# Side-chain swaps in a minibinder against a DUF4365 protein

A tryptophan on one of the target's strands presents its broad ring between a partly hydrophobic helix and an acidic loop. The target is a DUF4365 domain-containing protein from Gammaproteobacteria, possibly just one domain of it, and the binder has 73 residues. Every structure and every judgment about binding here is computed, not measured.

Target: MYTSDEIYIWFRDNLKRKLENTSIEDFSNAWSNGLANKTNFYRQFFEGLVDGSSRFIGYEQFRIDITIYDQEQIPLVLIETENNHQDASTEVDQLCCFHAPLKVLVLSCAWYDSEREKWLHHWQKIIEKYNAAYPTNSKFCIVVGEWGRGKPDDEILRYYLITLSSNGSIFEDLVWQLQ

Starting binder: SLLEAVMAEMEPYFRAVEAERGVVLSDEKLQKAIRRGAIRFMFYSPAKNVDNLTEAQKQLMQKIVEEQVAIAQ

The two are predicted to dock like this:
């Protein structure tokens, strides 16, 4: 039996390792060719987090894009990918409707700080609504892939991990930056 | 690798822009600029190799190199 903290730490550590071991060629292919390439990229990317003996991956189960399971087929991580943060509220709703210790929204976007805070606040309200109706101990986090921040000398690929809690706390860390 | 191939393709563009502008970059600065330029080219123009670049790809490469020389100064 795993706690949400244990699953989060496992996910965060393996996410960072996978980012560090992903080639520039794979990143450039995913990020230069639009929406469909990013979907296939993330499926293959997250396959690299599982070992096929204690953790397993599946797709489109109950319309959730990516699910990571234990050896008893119990969901550990539910993952939805979205390339347009303006449309991601549907994915937040979907993730809140299912049971797992960790729920992950993966965004591949370039957003500005003021727009970022608006959307994080909006998604937090959705999560709070569901937790008020159906209390849970699950964690909700967002993996943000971001090309630049709208600045010419800042055109570099970065990945961040953002944790949203039901009490309004937001934790953000820079997980990886392309060198 | 593709990165190395793009870097090799871009190096003559860097040398030409250096000569045109009278810029002398140290070897370290030049290699960093070439690498940064190659990565930008790969993100803006998906190419499987550098053997048959289109005119648009060549123009993009020239533009990136001009920018990277200016930054490296």
């Amino acid at each position: 039996m795993y706690t949400s903290d244990e699953i989060y730490i496992w996910f965060r550590d393996n996410l960072k390792r996978k980012l560090e071991n992903t080639s520039i060629e794979d990143f450039s292919n995913a990020w230069s060719n639009g929406l469909a390439n990013k979907t296939n990229f993330y499926r293959q990317f997250f396959e690299g987090l599982v070992d096929g003996s204690s953790r397993f991956i599946g797709y489109e189960q109950f319309r959730i894009d990516i699910t990571i399971y234990d050896q008893e087929q119990i969901p550990l991580v539910l993952i939805e990918t979205e390339n347009n943060h303006q449309d991601a509220s549907t994915e937040v709703d979907q993730l809140c409707c299912f049971h797992a210790p960790l729920k992950v929204l993966v965004l591949s976007c370039a957003w500005y700080d003021s727009e970022r805070e608006k959307w994080l606040h909006h998604w937090q309200k959705i999560i709070e609504k569901y937790n008020a109706a159906y209390p849970t101990n699950s964690k909700f986090c967002i993996v943000v892939g971001e090309w630049g921040r709208g600045k010419p000398d800042d055109e570099i690929l970065r990945y961040y991990l953002i944790t949203l809690s039901s009490n309004g706390s937001i934790f953000e860390d820079l997980v990886w930056q392309l060198q | 690798s593709l990165l190395e191939a793009v870097m090799a393709e871009m190096e003559p563009y860097f040398r030409a822009v250096e000569a045109e502008r009278g810029v002398v970059l140290s070897d370290e600065k030049l290699q960093k600029a070439i690498r940064r330029g190659a990565i930008r080219f790969m993100f803006y123009s998906p190419a499987k190799n550098v053997d048959n670049l289109t005119e648009a790809q060549k123009q993009l490469m020239q533009k990136i190199v001009e920018e990277q020389v200016a930054i490296a100064q």

That tryptophan is W147. At the start, binder F43 and Y44, on helix 2, lie against it, while the backbone of binder L2 and L3 hydrogen-bonds to target E25. Each variant is built from and compared with the reference, the best design so far.

## L3V/Y44R

What follows from a shorter side chain on helix 1 and arginine replacing tyrosine on helix 2?

Result: The variant is predicted to bind more tightly and becomes the reference. V3 rests against target I24, replacing L3's backbone bond to E25. R44 keeps none of tyrosine's contacts with target W147 and E155, and binder R40 trades its E155 salt bridge for a backbone hydrogen bond. These contacts do not readily explain the gain.

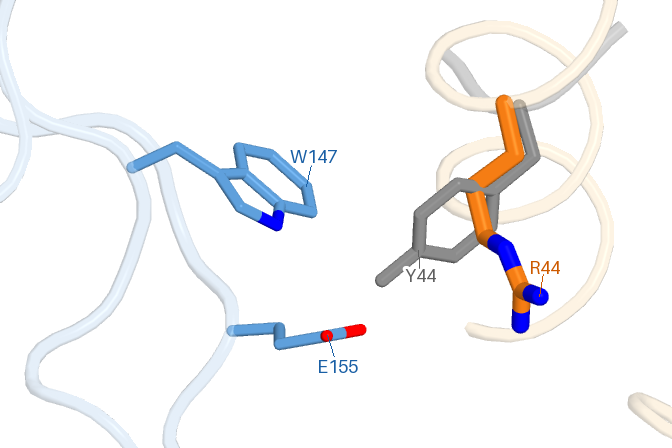
Y44R beside target W147 and E155, with the old side chain gray, the new one orange and target residues blue. Each close-up shows one of several predicted models, with close polar atoms joined by dashes; the discussion ignores those that don't recur across predictions.

## R36I/R40I

How does helix 2 fare with two arginines turned into isoleucines?

Result: The calculation strongly disfavors the pair and finds no reliable placement. R36 has no lasting contact in the reference, but R40 lies against target W147 and hydrogen-bonds to the E155 backbone, which an isoleucine side chain cannot do.

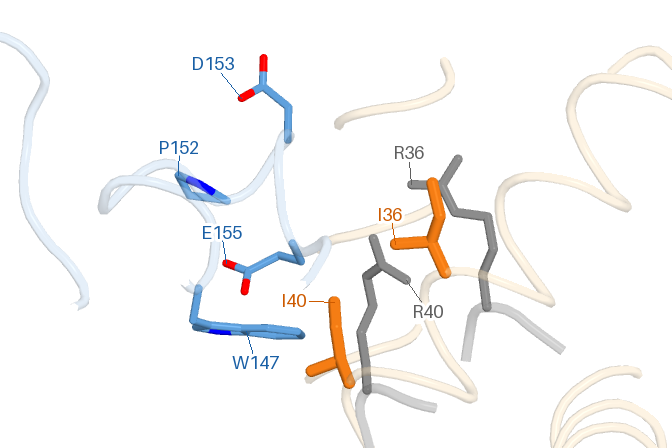
R40I and R36I with target W147, P152, D153 and E155.

## I39F/P46H

What about rings of a new kind at helix position 39 and loop position 46?

Result: The variant comes out far behind in the prediction, its docking uncertain. In the reference, I39 sits against target I24 and P46 grazes S32. Phenylalanine may crowd the interface, or losing proline may loosen the loop.

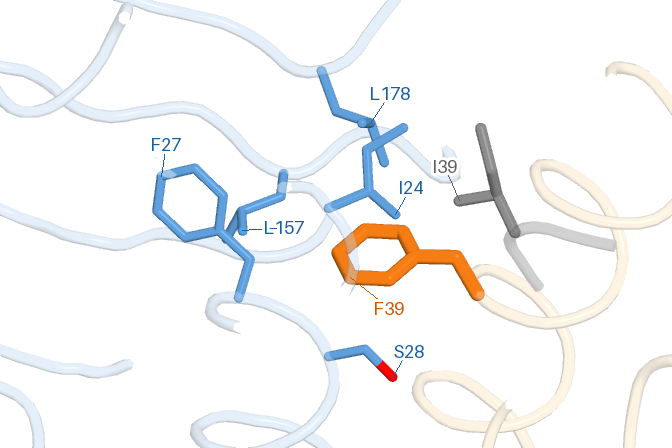
I39F with target I24, F27, S28, L157 and L178.

## L2V/F43L

What happens when two hydrophobic side chains shrink?

Result: A large predicted loss, with no dependable pose. L2 leans on target E25, while F43 fills a pocket of target F27, S28, W31, W147, L157 and L178. Leucine probably matches those aromatic walls less well than a flat ring does.

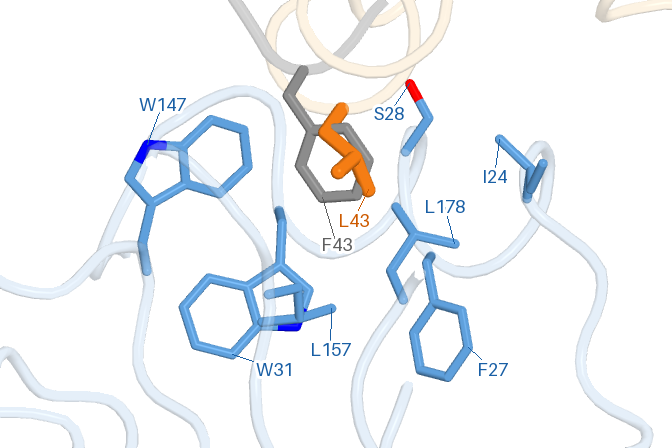
F43L amid target I24, F27, S28, W31, W147, L157 and L178.

## R35V/R40L

How do valine and leucine serve in place of arginines on helix 2?

Result: They are predicted to diminish binding sharply, leaving the binder's position unresolved. R35 only brushes target I24 in the reference, so the likelier cost is R40's bond to the E155 backbone.

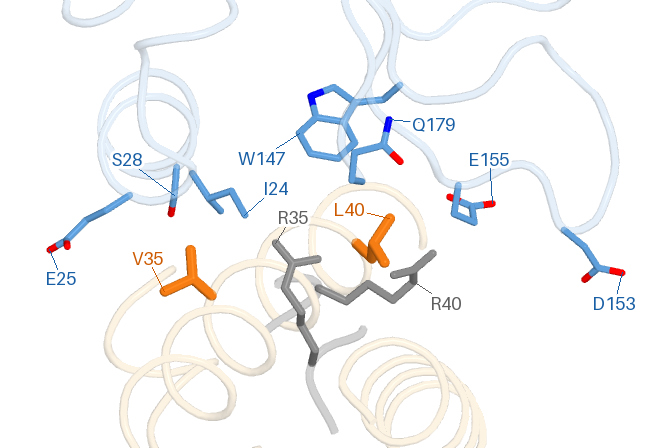
R40L and R35V with target I24, E25, S28, W147, D153, E155 and Q179.

## R40N/I71V

What if position 40 takes a neutral amide while helix 3 loses a methyl group?

Result: The variant is predicted to bind more weakly, and its pose is doubtful. Asparagine can hydrogen-bond but lacks R40's charge and reach toward target W147 and E155. Valine may also weaken I71's contact with target D153.

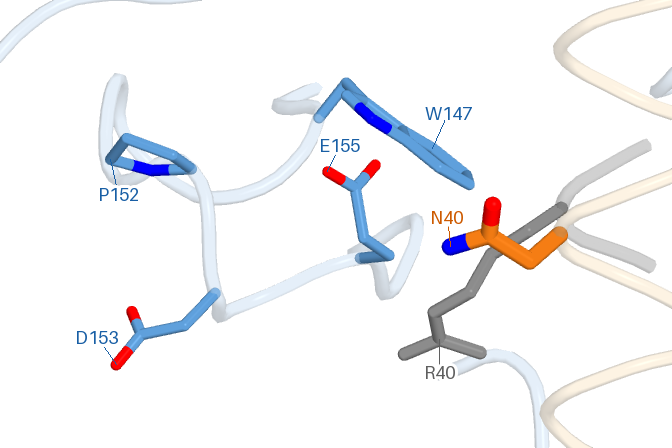
R40N with target W147, P152, D153 and E155.

## R36E/R40S

Where does exchanging two arginines for an acid and a small alcohol lead?

Result: Far behind in the prediction, without a trustworthy complex. Serine is probably too short to reproduce R40's contacts, and E36 puts negative charge near target D153 and E155, which may repel it.

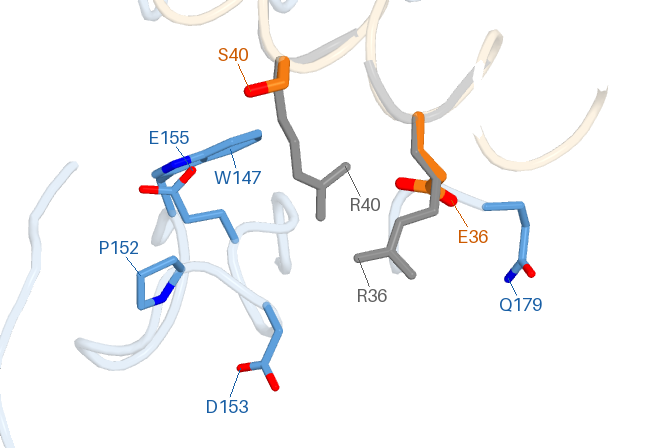
R40S and R36E, laid onto the earlier design's pose, with target W147, P152, D153, E155 and Q179.

## L2Y/M42V

What comes of enlarging position 2 and shortening position 42?

Result: The calculation heavily disfavors this variant and cannot place it firmly. In the reference, L2 touches target E25 and M42 stretches across I24 and S28. Valine lacks methionine's reach and suits helices less well, though tyrosine's bulk could also contribute.

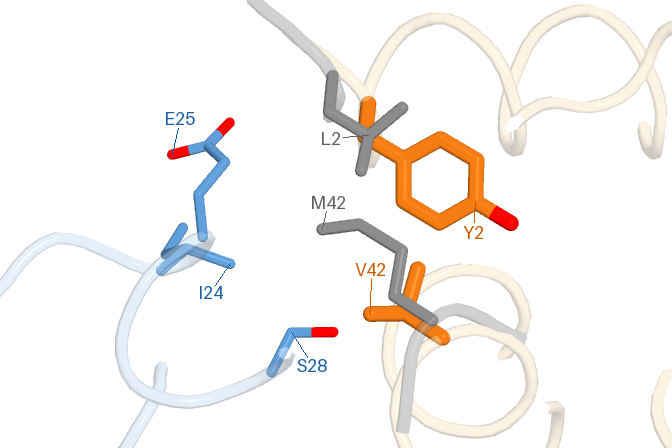
M42V and L2Y with target I24, E25 and S28.

## V3L/A16Q

How does helix 1 respond to leucine at position 3 and glutamine at 16?

Result: A predicted gain, and both swaps enter the reference. The restored L3 gives up valine's contact with target I24 and recovers the backbone bond to E25. Position 16 makes no persistent target contact either way. Leucine may steady the start of the helix, but its effect is not isolated.

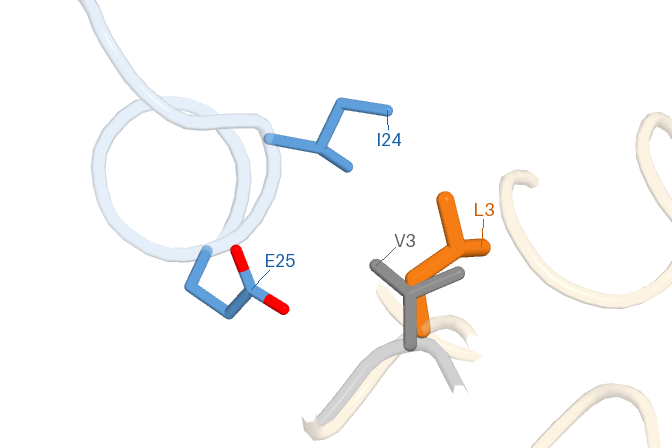
V3L with target I24 and E25.

## R36Q/A56E

What do glutamine on helix 2 and glutamate on helix 3 bring?

Result: They are predicted to boost binding greatly, making this the reference. Unlike R36, Q36 holds a hydrogen bond to the backbone of target E155. Binder R40 leaves that backbone and W147 to lie against P152, and now forms a salt bridge with E155. This division of labor plausibly explains the gain, although E56, with no stable target contact, may help indirectly.

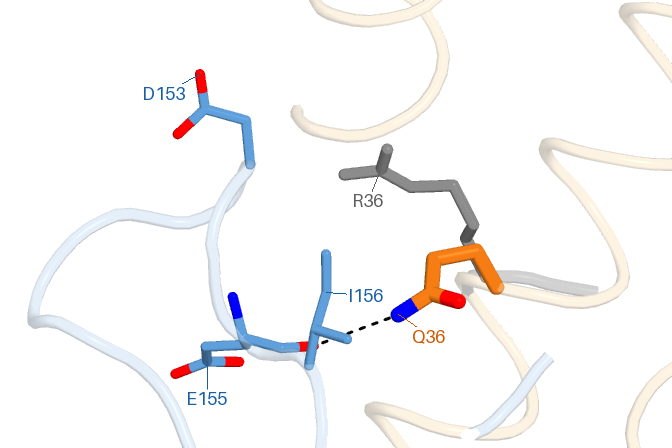
R36Q with target D153, E155 and I156.

## R35L/I71V

What is the effect of leucine at 35 together with valine at 71?

Result: Binding is predicted to be much weaker, with no clear docking. In the reference, R35 hydrogen-bonds to the backbone of target Q179, which leucine's side chain cannot do. I71 covers target P152 and D153, where valine would offer less surface.

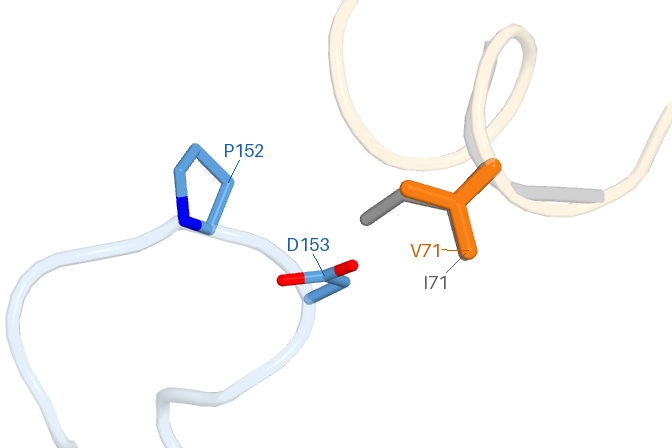
I71V, laid onto the earlier design's pose, with target P152 and D153.

## R40P/E67V

How does the binder take proline in helix 2 and valine in helix 3?

Result: The predicted loss is large and the pose unreliable. Both original residues touch target P152, and R40 also pairs with E155. Proline removes that charge and probably distorts the helix carrying most of the interface.

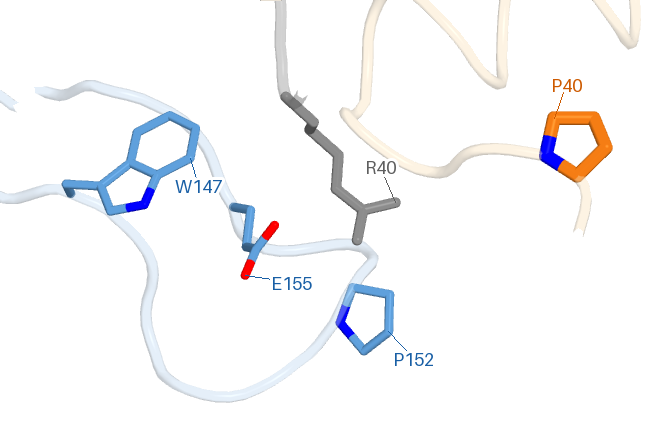
R40P, laid onto the earlier design's pose, with target W147, P152 and E155.

## F43M/E67L

What changes with methionine at 43 and leucine at 67?

Result: The variant falls far behind in the prediction. M43 occupies F43's pocket but misses target L157, and L67 only skims P152 and D153. Binder R40 and I71 also lose P152. New contacts, from binder I39 to target L178 and from M42's backbone to target S28, apparently do not compensate.

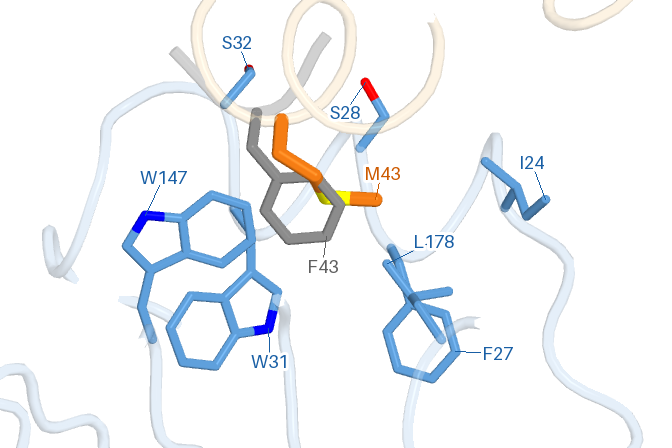
F43M amid target I24, F27, S28, W31, S32, W147 and L178.

## L2K/Q36R

What do positive charges at positions 2 and 36 do?

Result: They are strongly disfavored by the calculation. K2 loses the backbone bond to target E25, and R36 merely grazes D153 where Q36 bonded to E155. Binder R40 returns to W147 and the E155 backbone, and both it and E67 leave P152. Charge alone seems a poor substitute for a well-placed hydrogen bond.

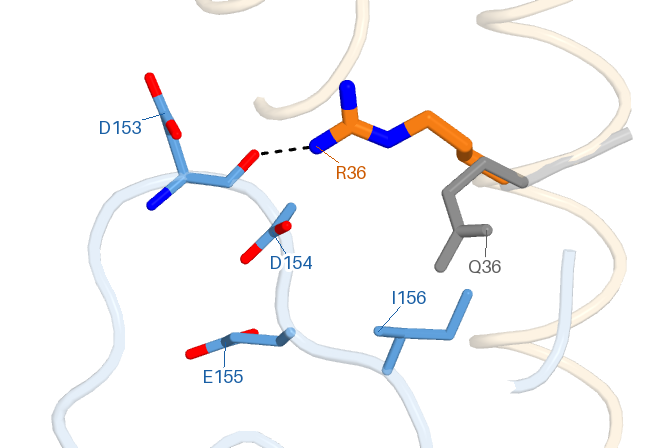
Q36R with target D153, D154, E155 and I156.

## F43R/E67P

What about arginine at 43, paired with proline in helix 3?

Result: A steep predicted loss, with no credible placement. Arginine would bury a charge in the largely hydrophobic pocket that holds F43. Proline may bend helix 3 where E67 meets target P152.

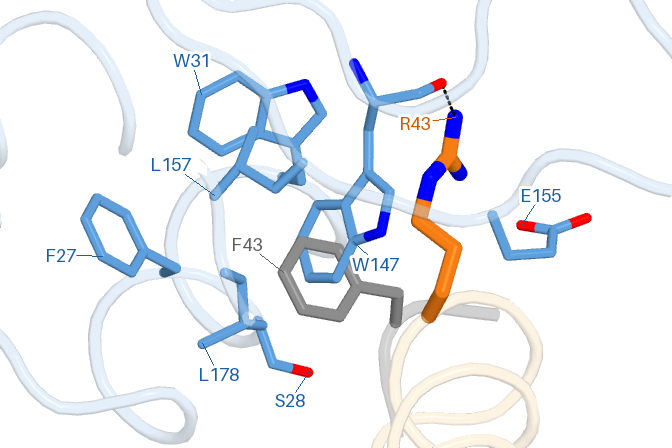
F43R with target F27, S28, W31, W147, E155, L157 and L178.

## L2K/R44N

How does lysine at 2 perform alongside asparagine at 44?

Result: Predicted binding is essentially unchanged, and the reference stays. K2 keeps the backbone bond to target E25 and lies against that residue. N44 replaces R44's salt bridge to target E155 with a hydrogen bond. Lysine's acceptance here suggests that Q36R drove the loss in L2K/Q36R.

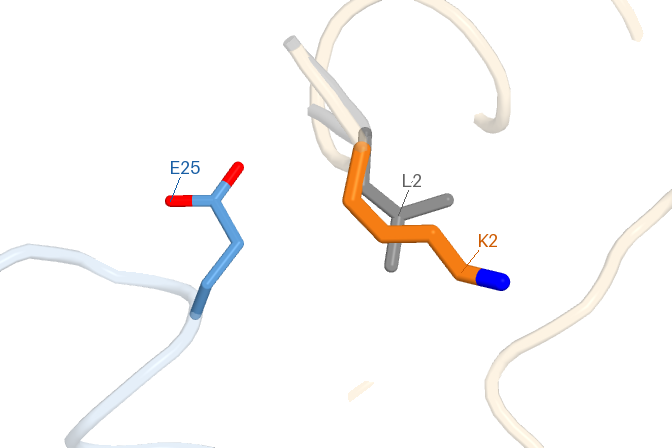
L2K beside target E25.

## L2H/Q36I

What follows from histidine at 2 and isoleucine at 36?

Result: The pair is predicted to diminish binding severely, and the docking becomes uncertain. Isoleucine cannot supply Q36's side-chain bond to the target E155 backbone. Whether H2 preserves L2's bond to target E25 is unclear.

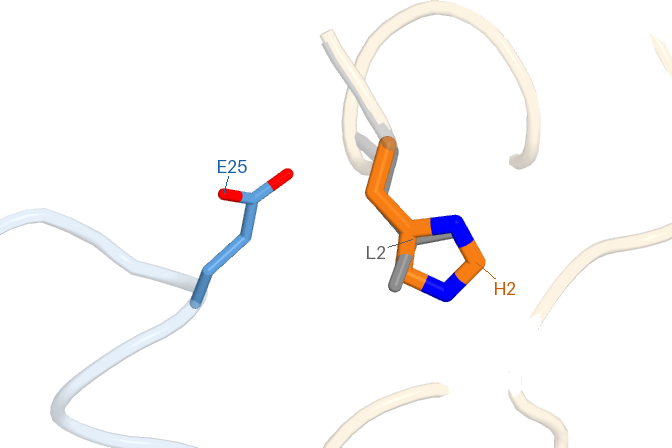
L2H, laid onto the earlier design's pose, with target E25.

## L2M/R40Q

How do methionine at 2 and glutamine at 40 compare with the reference?

Result: They come out far behind in the prediction. M2 retains the bond to target E25, so suspicion falls on Q40. It reaches target W147 and the E155 backbone but cannot form a salt bridge, and it leaves P152, as do binder E67 and I71.

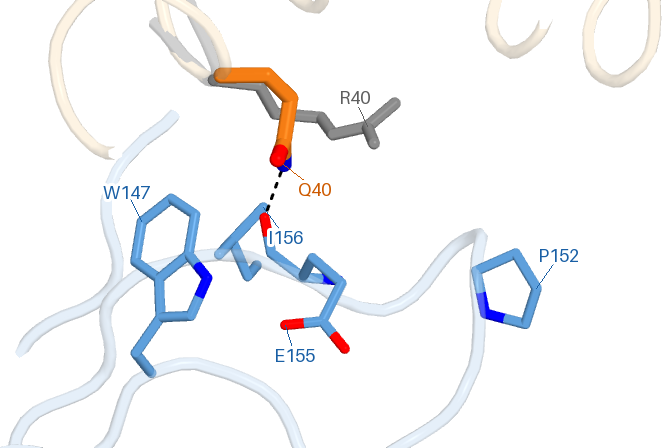
R40Q with target W147, P152, E155 and I156.

## What this target wants

The best design carries A16Q/R36Q/Y44R/A56E. It is predicted to bind much more tightly than the start, with a confidently modelled interface.

Final binder: SLLEAVMAEMEPYFRQVEAERGVVLSDEKLQKAIRQGAIRFMFRSPAKNVDNLTEEQKQLMQKIVEEQVAIAQ

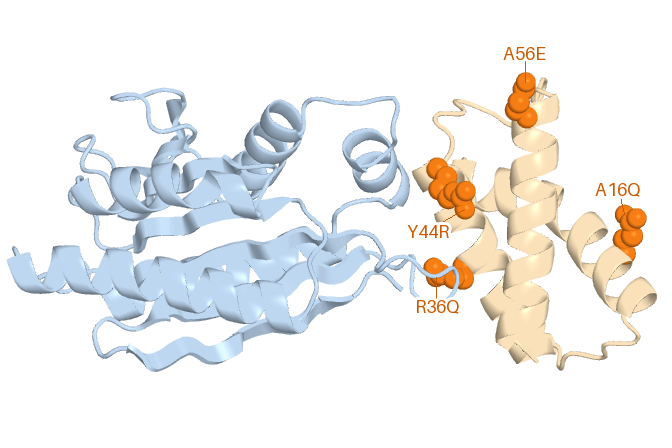
The final complex, with the target pale blue, the binder pale orange and side chains that differ from the start as orange spheres.

Because swaps come in pairs, each position's role is inferred. The predictions favor an aromatic anchor, F43, in the pocket lined by target W31 and W147, with hydrophobic binder I39 and M42 against target I24. At the acidic loop, they favor binder Q36 bonding to the E155 backbone and R40 pairing with its charge, while binder E67 and I71 rest against target P152. Binder R35 supplies a hydrogen bond to target Q179.

There is more latitude at binder position 44, where arginine or asparagine can engage target E155, and at position 2, whose bond to target E25 uses the backbone. The predictions argue against replacing F43 or R40, putting hydrophobic side chains at 35 or 36, adding bulk at 39, shortening 42 or 71, and placing proline within the contacting helices.